Mutations in a nanobody designed against a PqqD family chaperone

The target was a PqqD family peptide modification chaperone from Niveispirillum sp. SYP-B3756: MFLLQTGAIMTITSETRISQASPPPLFSEVDDEVVMLDVISGCYYNLDPVGSDIWKRLQNVMSVGELCAALQRDYNADAETIQHDVIPWLDQMLERDLIIIIN

The starting binder was a 116-residue nanobody: EVQLVESGGGQVETGGSLRLSCQASGSTLPIKFMAWFRQRPGKEREFVATIDLETNKPTYGSSVKGRFTISRDNAKSTVYLQMNSLKPEDTAVYYCYARARGYASWGQGTQVTVSS

Backbone model:
């Protein structure tokens, strides 16, 4: 279930491995928020402090399960809340070409 | 897996022109962008030009704007970089880059050498 497909939402599972895009966007950090320019698309993005934290962790390849476990621990949040918030966020980051799936 | 093959590199005198080609094959996903990057000796890869394959809108790095043109041939899954008014500073390995949702791929590069 890890093939990328045209016109279909890619299915993210706990086993999906992800990292920042290569090459990563140009970025600056202001008050714990990342501001980015993706020179390929020409788009600018701003991440809030939690999104910025997640994006910086993805400098290294992580599975979604590993990411969620780390966030659950570091934000003292239950697994249901983390999965509910993180999966849609990762899907947005994939759509914006700011992260990639590593096979 | 998308495979990218560059061609058209070589040697040219200052003020000359070259046209690079990049052919994409093997893609199971629609490619969203194709781009050219270059790596000058001792430097990191730097952005040169990109084309949005849905809108055909090109965008250029500031050091090449006005001298380089990126274009595509829909029928051949091929992207071109027309390089005019070449300078010794343009000497680099030029890499083709392609992006689909959740995936990116690089070509192996083609050498461009601009002599004084």
């Amino acid at each position: 279930m890890f093939l990328l497909q045209t016109g279909a939402i890619m299915t993210i599972t706990s086993e999906t491995r992800i990292s920042q895009a290569s090459p990563p966007p140009l970025f600056s950090e202001v008050d714990d928020e990342v501001v980015m320019l993706d020179v390929i698309s020409g788009c600018y993005y701003n991440l809030d402090p939690v999104g910025s934290d997640i994006w910086k962790r993805l400098q290294n390849v992580m599975s979604v399960g590993e990411l969620c476990a780390a966030l659950q621990r570091d934000y003292n949040a239950d697994a249901e809340t983390i999965q509910h918030d993180v999966i849609p966020w990762l899907d947005q980051m994939l759509e914006r070409d700011l992260i990639i799936i590593i096979n | 897996e998308v495979q990218l093959v560059e061609s058209g590199g070589g040697q040219v005198e200052t003020g000359g022109s070259l046209r690079l080609s990049c052919q994409a094959s093997g893609s199971t996903l629609p490619i969203k962008f194709m781009a050219w990057f270059r790596q000058r000796p001792g430097k990191e890869r730097e952005f040169v030009a990109t084309i949005d394959l849905e809108t055909n809108k090109p965008t250029y790095g500031s050091s090449v704007k006005g001298r380089f043109t990126i274009s595509r041939d829909n029928a051949k899954s091929t992207v071109y970089l027309q390089m005019n008014s070449l300078k010794p500073e343009d000497t680099a390995v030029y890499y083709c880059y392609a992006r689909a949702r959740g995936y990116a791929s690089w070509g192996q590069g083609t050498q461009v050498t601009v002599s004084s």

All structures and binding effects described here were predicted by computation, and none was measured. Residues are numbered sequentially along each chain, without an antibody numbering scheme.

The site had a largely nonpolar part and an acidic part. Target loops bearing Pro23, Val39 and Ile40 lay against binder Phe33, Phe37, Phe47, Thr50, Tyr97 and Trp106. Target Asp38, Asp91, Glu95 and Asp97 faced binder Lys32, Arg99 and Arg101, while the backbone of binder Gly102 paired with a target strand at Ile101. Each mutant was built on, and compared with, the best design so far, called the baseline.

Ala100→Met, in CDR3, was expected to help binding and became the baseline. Both side chains only grazed target Asp97, but binder Tyr103 gained packing against target Ile101. Methionine may have acted indirectly, through the shape of the loop, since its own contacts did not explain the gain.

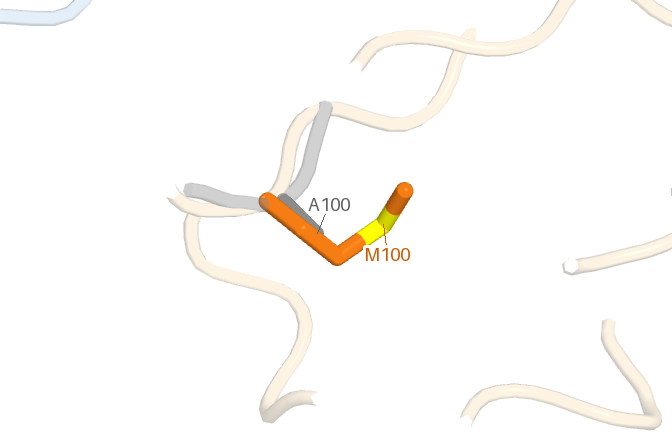
Ala100→Met is shown with the old side chain gray and the new one orange; target residues, blue in the close-ups, are too distant to appear here. In every panel, a dashed line is a polar contact in that particular model; the text goes by what most predictions agree on, which may be fewer bonds.

With Tyr97→Ser, in CDR3, the modelled interaction became far weaker. The tyrosine had hydrogen-bonded to the backbone of target Ser22 and rested against Pro23 and Ile40. The mutant could not be placed reliably on the target, plausibly because serine is too short to cover that nonpolar surface.

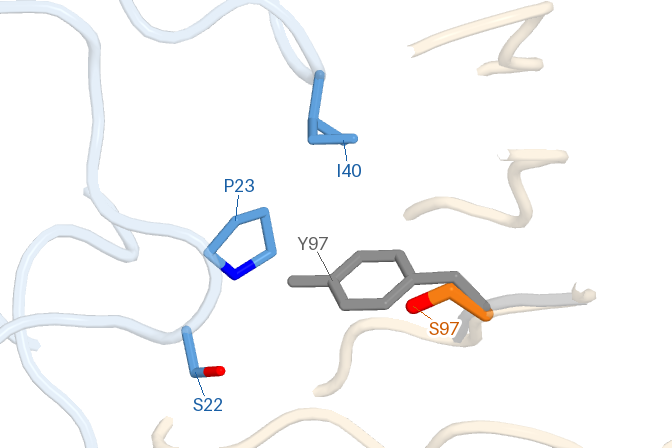
Tyr97→Ser is overlaid on the baseline pose beside target Ser22, Pro23 and Ile40.

Ala104→Arg, in CDR3, left predicted binding about the same and was not kept. Where alanine had brushed target Ser22, arginine hydrogen-bonded to the backbone of target Asp97 and lay against Ile100. Losses elsewhere may have offset this: binder Phe47 left target Val39, and binder Thr50 and Tyr97 lost their hydrogen bonds to the target backbone.

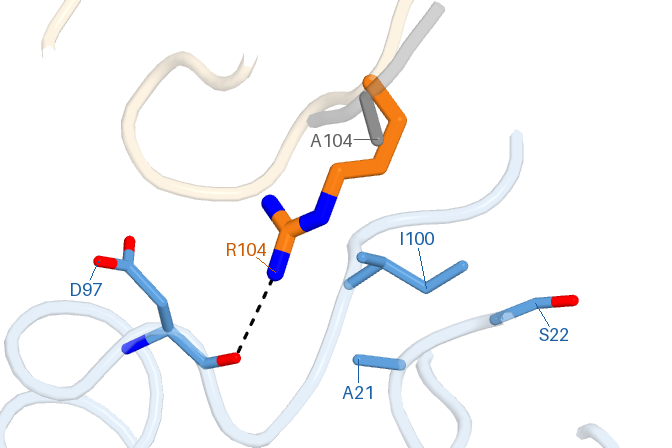
Ala104→Arg is shown with target Ala21, Ser22, Asp97 and Ile100.

Phe33→Tyr/Thr50→Ala/Gly102→Gln/Tyr103→Asp was expected to hurt binding severely. The mutations spanned all three CDRs and left no dependable model of the complex. In the baseline, Phe33 and Thr50 met target Ile40, Gly102 bonded to target Ile101, and Tyr103 covered target Met10 and Ile101. Aspartate would suit that last, nonpolar patch poorly, but no single mutation could be blamed.

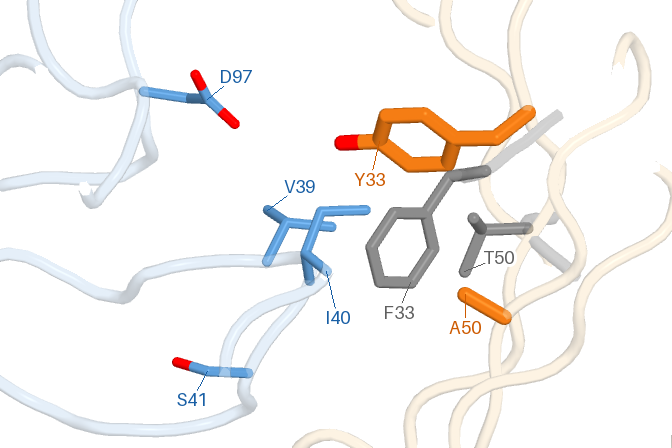
Phe33→Tyr/Thr50→Ala is shown with target Val39, Ile40, Ser41 and Asp97.

Ala35→Met/Tyr97→Arg/Arg99→Pro/Arg101→Ser greatly weakened the modelled interaction, and the binding mode became uncertain. Ala35 in CDR1 had scarcely reached target Ile40. In CDR3, the mutant gave up the Tyr97 ring, the salt bridges from Arg99 to target Asp38 and Asp97, and those from Arg101 to target Asp91 and Glu95. Both parts of the site were probably affected.

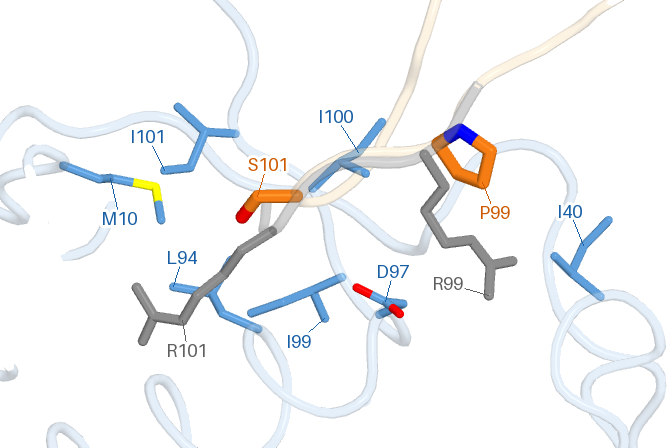
Arg99→Pro/Arg101→Ser is overlaid on the baseline pose near target Met10, Ile40, Leu94 and Asp97.

For Lys32→Thr/Phe33→Tyr/Tyr97→Arg/Arg99→Pro, predicted binding fell sharply, and no reliable complex emerged. Lys32 in CDR1 and Arg99 in CDR3 had each paired with target Asp97, and neither replacement carries a charge. The residues around target Ile40 changed too, and proline may have distorted CDR3, so the causes could not be separated.

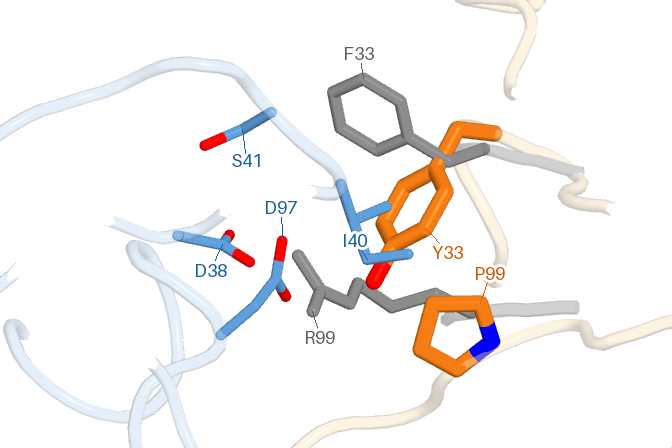
Phe33→Tyr/Arg99→Pro is overlaid on the baseline pose with target Asp38, Ile40, Ser41 and Asp97.

Gly102→Arg/Ala104→Val, in CDR3, made the modelled interaction much weaker and left the binder's placement unresolved. Gly102 had bonded backbone to backbone with target Ile101, whereas Ala104 had made only a glancing contact. A side chain at position 102 may obstruct that close approach, although this mutation was not tested alone.

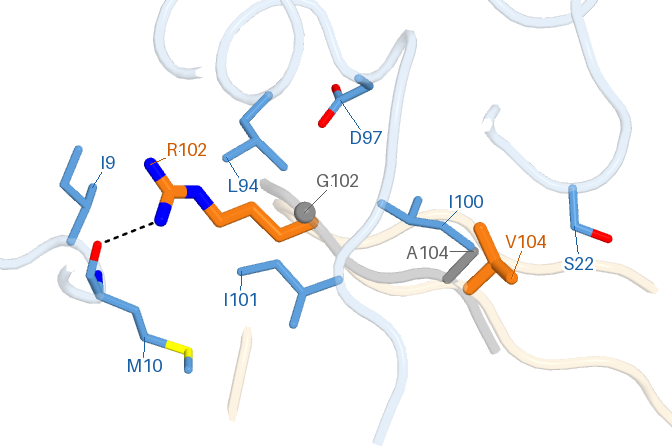
Gly102→Arg/Ala104→Val is shown near target Met10, Ser22, Ile100 and Ile101.

Arg101→Tyr, in CDR3, was expected to hurt. The ring settled against target Met10, Leu94 and Glu95, but the salt bridges to Asp91 and Glu95 disappeared, as did the hydrogen bond from binder Thr50 to target Ile40. Packing apparently could not replace a positive charge beside this acidic helix.

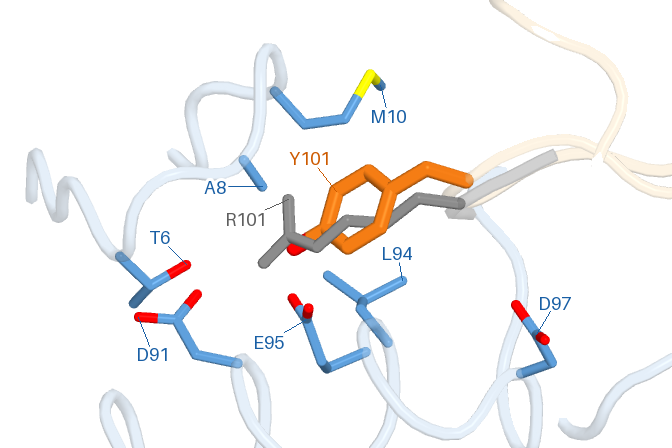
Arg101→Tyr is shown near target Met10, Asp91, Leu94 and Glu95.

Thr50→Asn, in CDR2, weakened the modelled interaction. Like threonine, asparagine touched target Ile40 and hydrogen-bonded to its backbone, so the contacts did not account for the loss. A more polar amide may simply be a poorer neighbour for isoleucine.

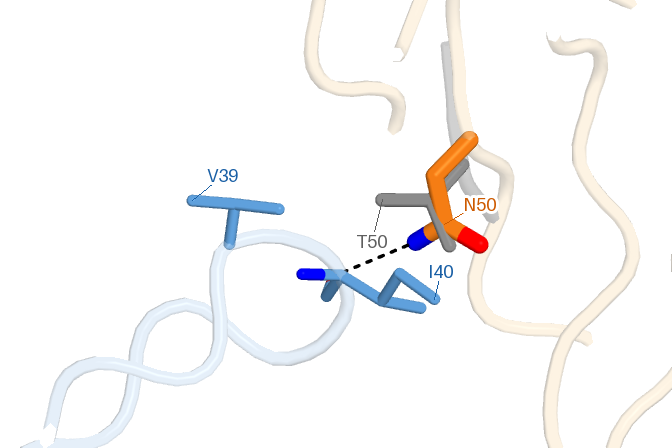
Thr50→Asn is shown with target Val39 and Ile40.

Thr50→Ile/Tyr97→Phe/Arg99→Met/Gly102→Thr was expected to hurt greatly, and its complex could not be modelled with confidence. The new side chains at 50, 97 and 99 could neither hydrogen-bond to the backbone of target Ile40 and Ser22 nor pair with Asp38 and Asp97. Threonine also put a branched side chain where glycine had met the target strand. Any of these changes could have contributed.

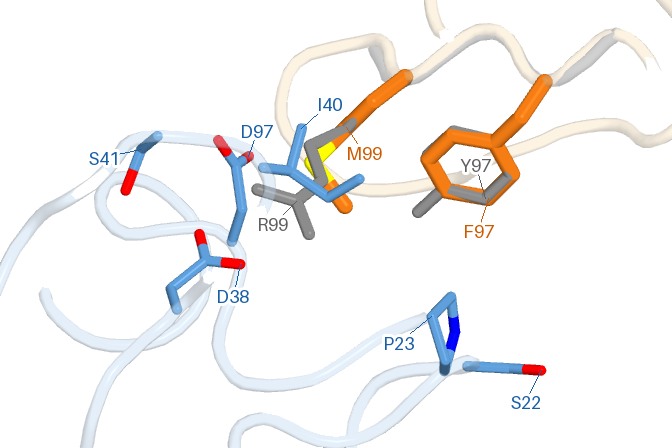
Tyr97→Phe/Arg99→Met is overlaid on the baseline pose near target Ser22, Pro23, Asp38, Ile40 and Asp97.

After Lys32→Leu, in CDR1, the modelled interaction was far weaker, with no well-defined binding mode. Lysine had formed a salt bridge with target Asp97 and a hydrogen bond to the backbone of Glu95. Leucine can make neither, which suggested that these polar contacts were an important anchor.

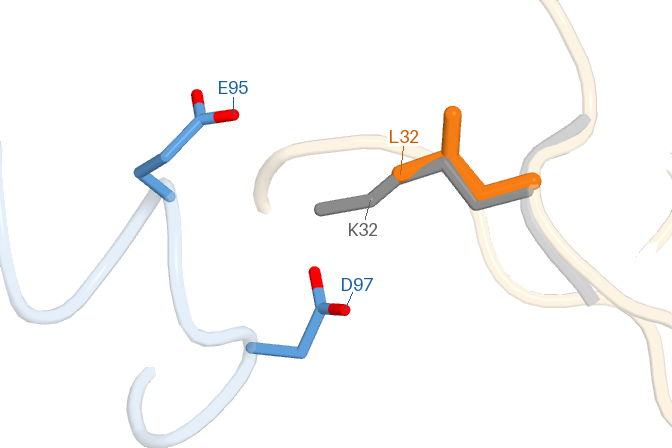
Lys32→Leu is overlaid on the baseline pose beside target Glu95 and Asp97.

Thr50→Ser/Arg99→Ser/Gly102→Lys/Tyr103→Phe caused a large drop in predicted binding and gave no trustworthy structure. The changes at 50 and 103 were chemically mild. Removing the Arg99 charge from target Asp38 and Asp97, or crowding target Ile101 with lysine, seemed likelier causes, though neither was isolated.

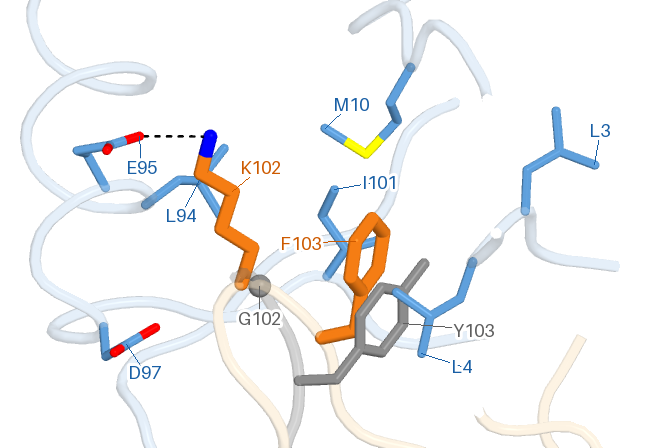
Gly102→Lys/Tyr103→Phe is shown near target Met10, Leu94, Glu95 and Ile101.

Met100→Phe, in CDR3, was expected to hurt, so methionine stayed. Phenylalanine also only skimmed target Asp97, and the contacts offered no explanation. Since methionine had outperformed both a smaller and a larger residue, bulk alone did not seem to be what this position needed.

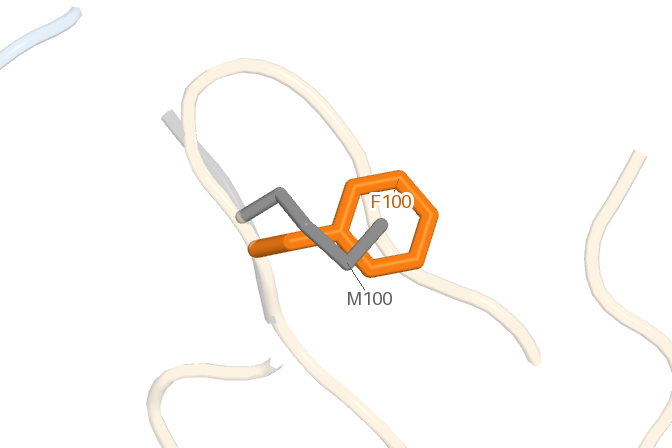
Met100→Phe is shown with no target residue near enough to draw.

Tyr97→Asp weakened the modelled interaction drastically, and the binder found no convincing placement. Aspartate put a short, charged group where the CDR3 ring had covered target Pro23 and Ile40. Together with the serine mutant, this pointed to a need for a large, mostly nonpolar side chain.

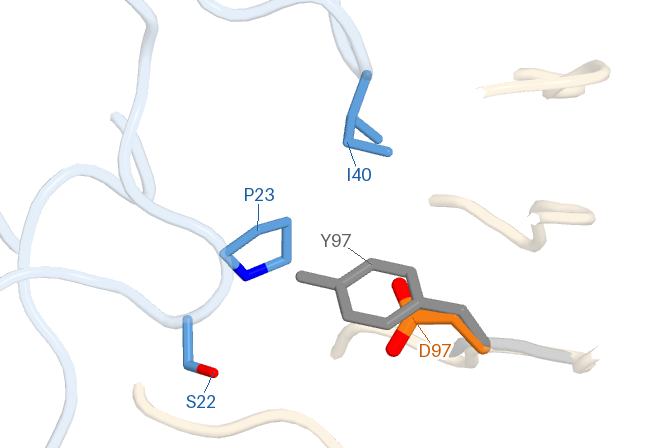
Tyr97→Asp is overlaid on the baseline pose beside target Ser22, Pro23 and Ile40.

With Thr50→Ala/Ala104→Arg, the modelled interaction got stronger, and both mutations joined Met100 in the baseline. Ala50 still touched target Ile40, while binder Thr59 took over the hydrogen bonding to that residue's backbone. Arg104 again reached Ile100 and the Asp97 backbone of the target. Binder Tyr97 lost its bond to target Ser22, and binder Tyr103 left target Met10. Because Arg104 alone had been neutral, the gain appeared to require Ala50, either by itself or in combination.

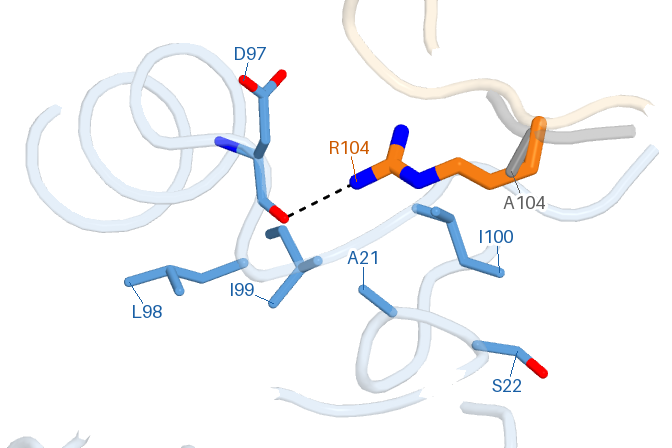
Ala104→Arg is shown near target Ser22, Asp97, Leu98 and Ile100.

Pro30→Leu/Lys32→Arg, in CDR1, was expected to hurt and was not adopted. Position 30 had no lasting target contact before or after. Arg32 kept the bonds to target Asp97 and the Glu95 backbone and added a salt bridge to Glu95, but no longer packed against Asp97. Binder Ala24, Thr28 and Ile31 also picked up contacts at the target's N-terminus. These changes, mostly gains, did not explain the decline.

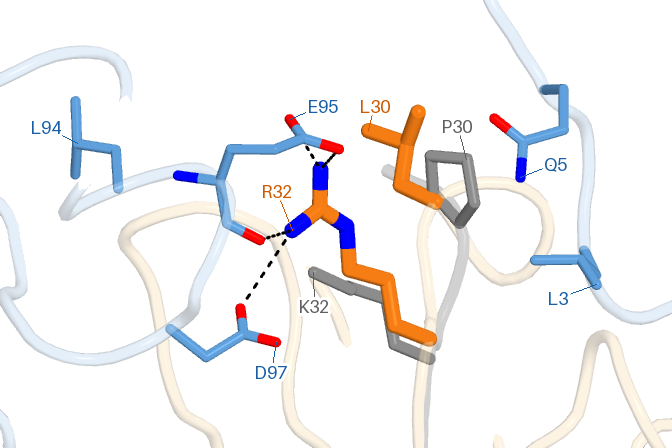
Pro30→Leu/Lys32→Arg is shown near target Leu94, Glu95 and Asp97.

Pro30→Leu/Lys32→Arg/Phe33→Ala/Asp52→Leu strengthened the modelled interaction, and all four mutations were carried forward. Ala33 gave up most of the ring's contact with target Ile40 and Ser41, and Leu52 in CDR2 covered them instead, where aspartate had made no steady contact. Binder Lys57 and Thr59 gained hydrogen bonds to the backbone of target Ser41 and Val39, respectively. Arg32 paired with target Glu95 and Asp97, while binder Arg99 lost its salt bridge to that aspartate and Tyr103 left target Ile101. Since the first two mutations had been unfavorable on their own, the gain was traced to adding Phe33→Ala/Asp52→Leu as a pair, which may have let CDR2 sit closer to the target loop.

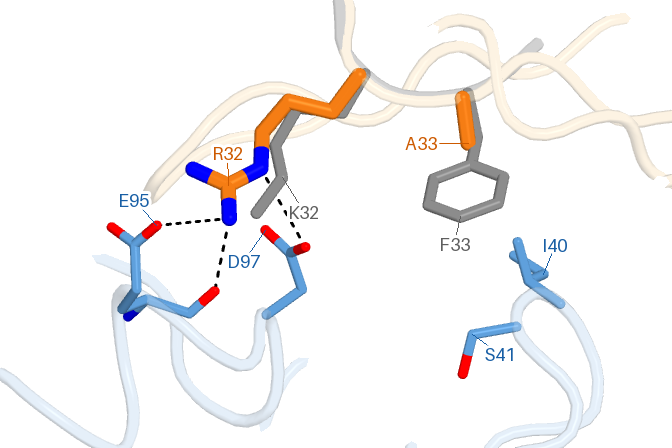
Lys32→Arg/Phe33→Ala is shown with target Ile40, Ser41, Glu95 and Asp97.

Arg32→Ser/Ala50→Tyr/Tyr97→Met/Arg99→Lys was expected to hurt badly, and the binder shifted on the target. Ser32 lost hold of target Glu95 and Asp97, Met97 no longer covered target Pro23 and Ile40, and Lys99 bonded to the backbone of target Leu94 instead of pairing with Asp38. Tyr50 met target Val39 and Asp97 rather than Ile40, and the binder's framework Phe47 slid to target Pro25 and Leu37. The new contacts apparently did not compensate for the disrupted fit around Ile40.

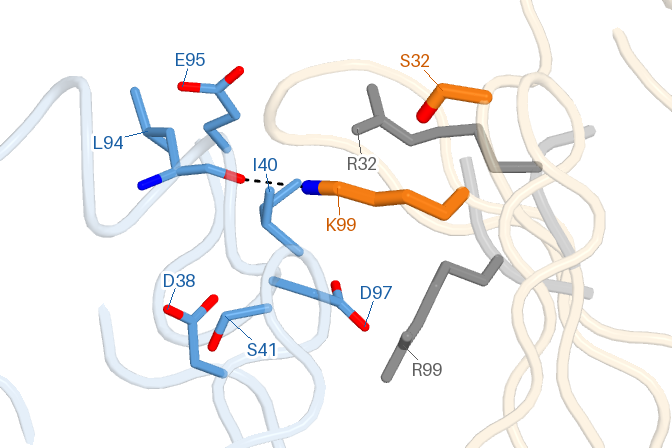
Arg32→Ser/Arg99→Lys is shown near target Asp38, Leu94, Glu95 and Asp97.

Arg32→Ile/Ala50→Tyr/Arg99→Ile/Gly102→Leu left the modelled interaction far weaker and its geometry uncertain. It removed the charges facing target Asp38, Glu95 and Asp97 and added bulk beside target Ile40 and Ile101. Lost salt bridges and crowding were both plausible causes.

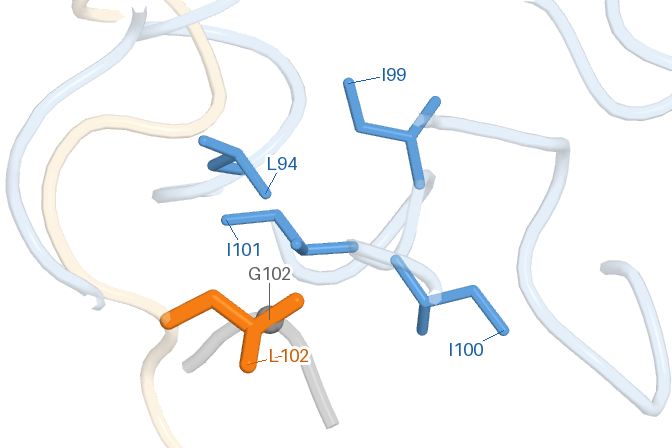
Gly102→Leu is overlaid on the baseline pose with target Leu94, Ile99, Ile100 and Ile101.

The best design overall carried Pro30→Leu/Lys32→Arg/Phe33→Ala/Thr50→Ala/Asp52→Leu/Ala100→Met/Ala104→Arg. Its interface was modelled with confidence, and it was predicted to bind far better than the starting nanobody.

Its sequence was: EVQLVESGGGQVETGGSLRLSCQASGSTLLIRAMAWFRQRPGKEREFVAAILLETNKPTYGSSVKGRFTISRDNAKSTVYLQMNSLKPEDTAVYYCYARMRGYRSWGQGTQVTVSS

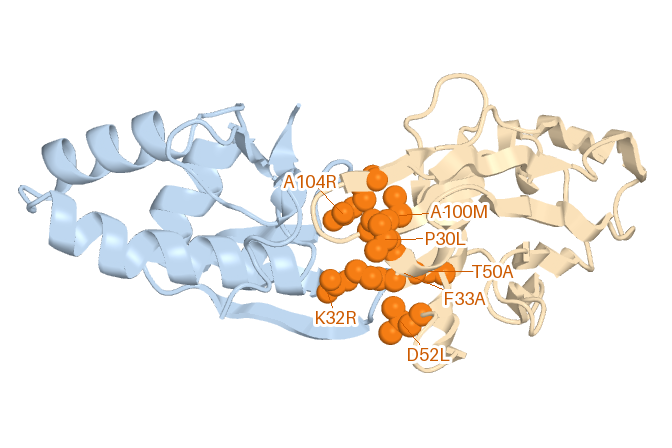
The whole final complex is shown with the target pale blue, the binder pale orange and the side chains that differ from the start as orange spheres.

Overall, the predictions favored a binder that enclosed target Pro23, Val39 and Ile40 in nonpolar side chains. Binder Tyr97 was central, probably more for its ring than for its hydrogen bond, and was supported by framework Phe37, Phe47 and Trp106, which were never varied. Alanine at 50 was favored alongside Arg104, as was leucine at 52 alongside Ala33, with Lys57 and Thr59 bonding to the target loop's backbone. Methionine was preferred at 100 despite little direct contact.

Against the target's acidic residues, the predictions favored lysine or arginine at binder position 32 and arginine at 101. They also favored keeping Arg99 opposite target Asp38 and Gly102 against the target strand, although that evidence came only from combined mutations. The changes they disfavored were short polar residues at 97, uncharged residues at 32 or 101, asparagine at 50, phenylalanine at 100, and the replacement of several anchoring residues at once.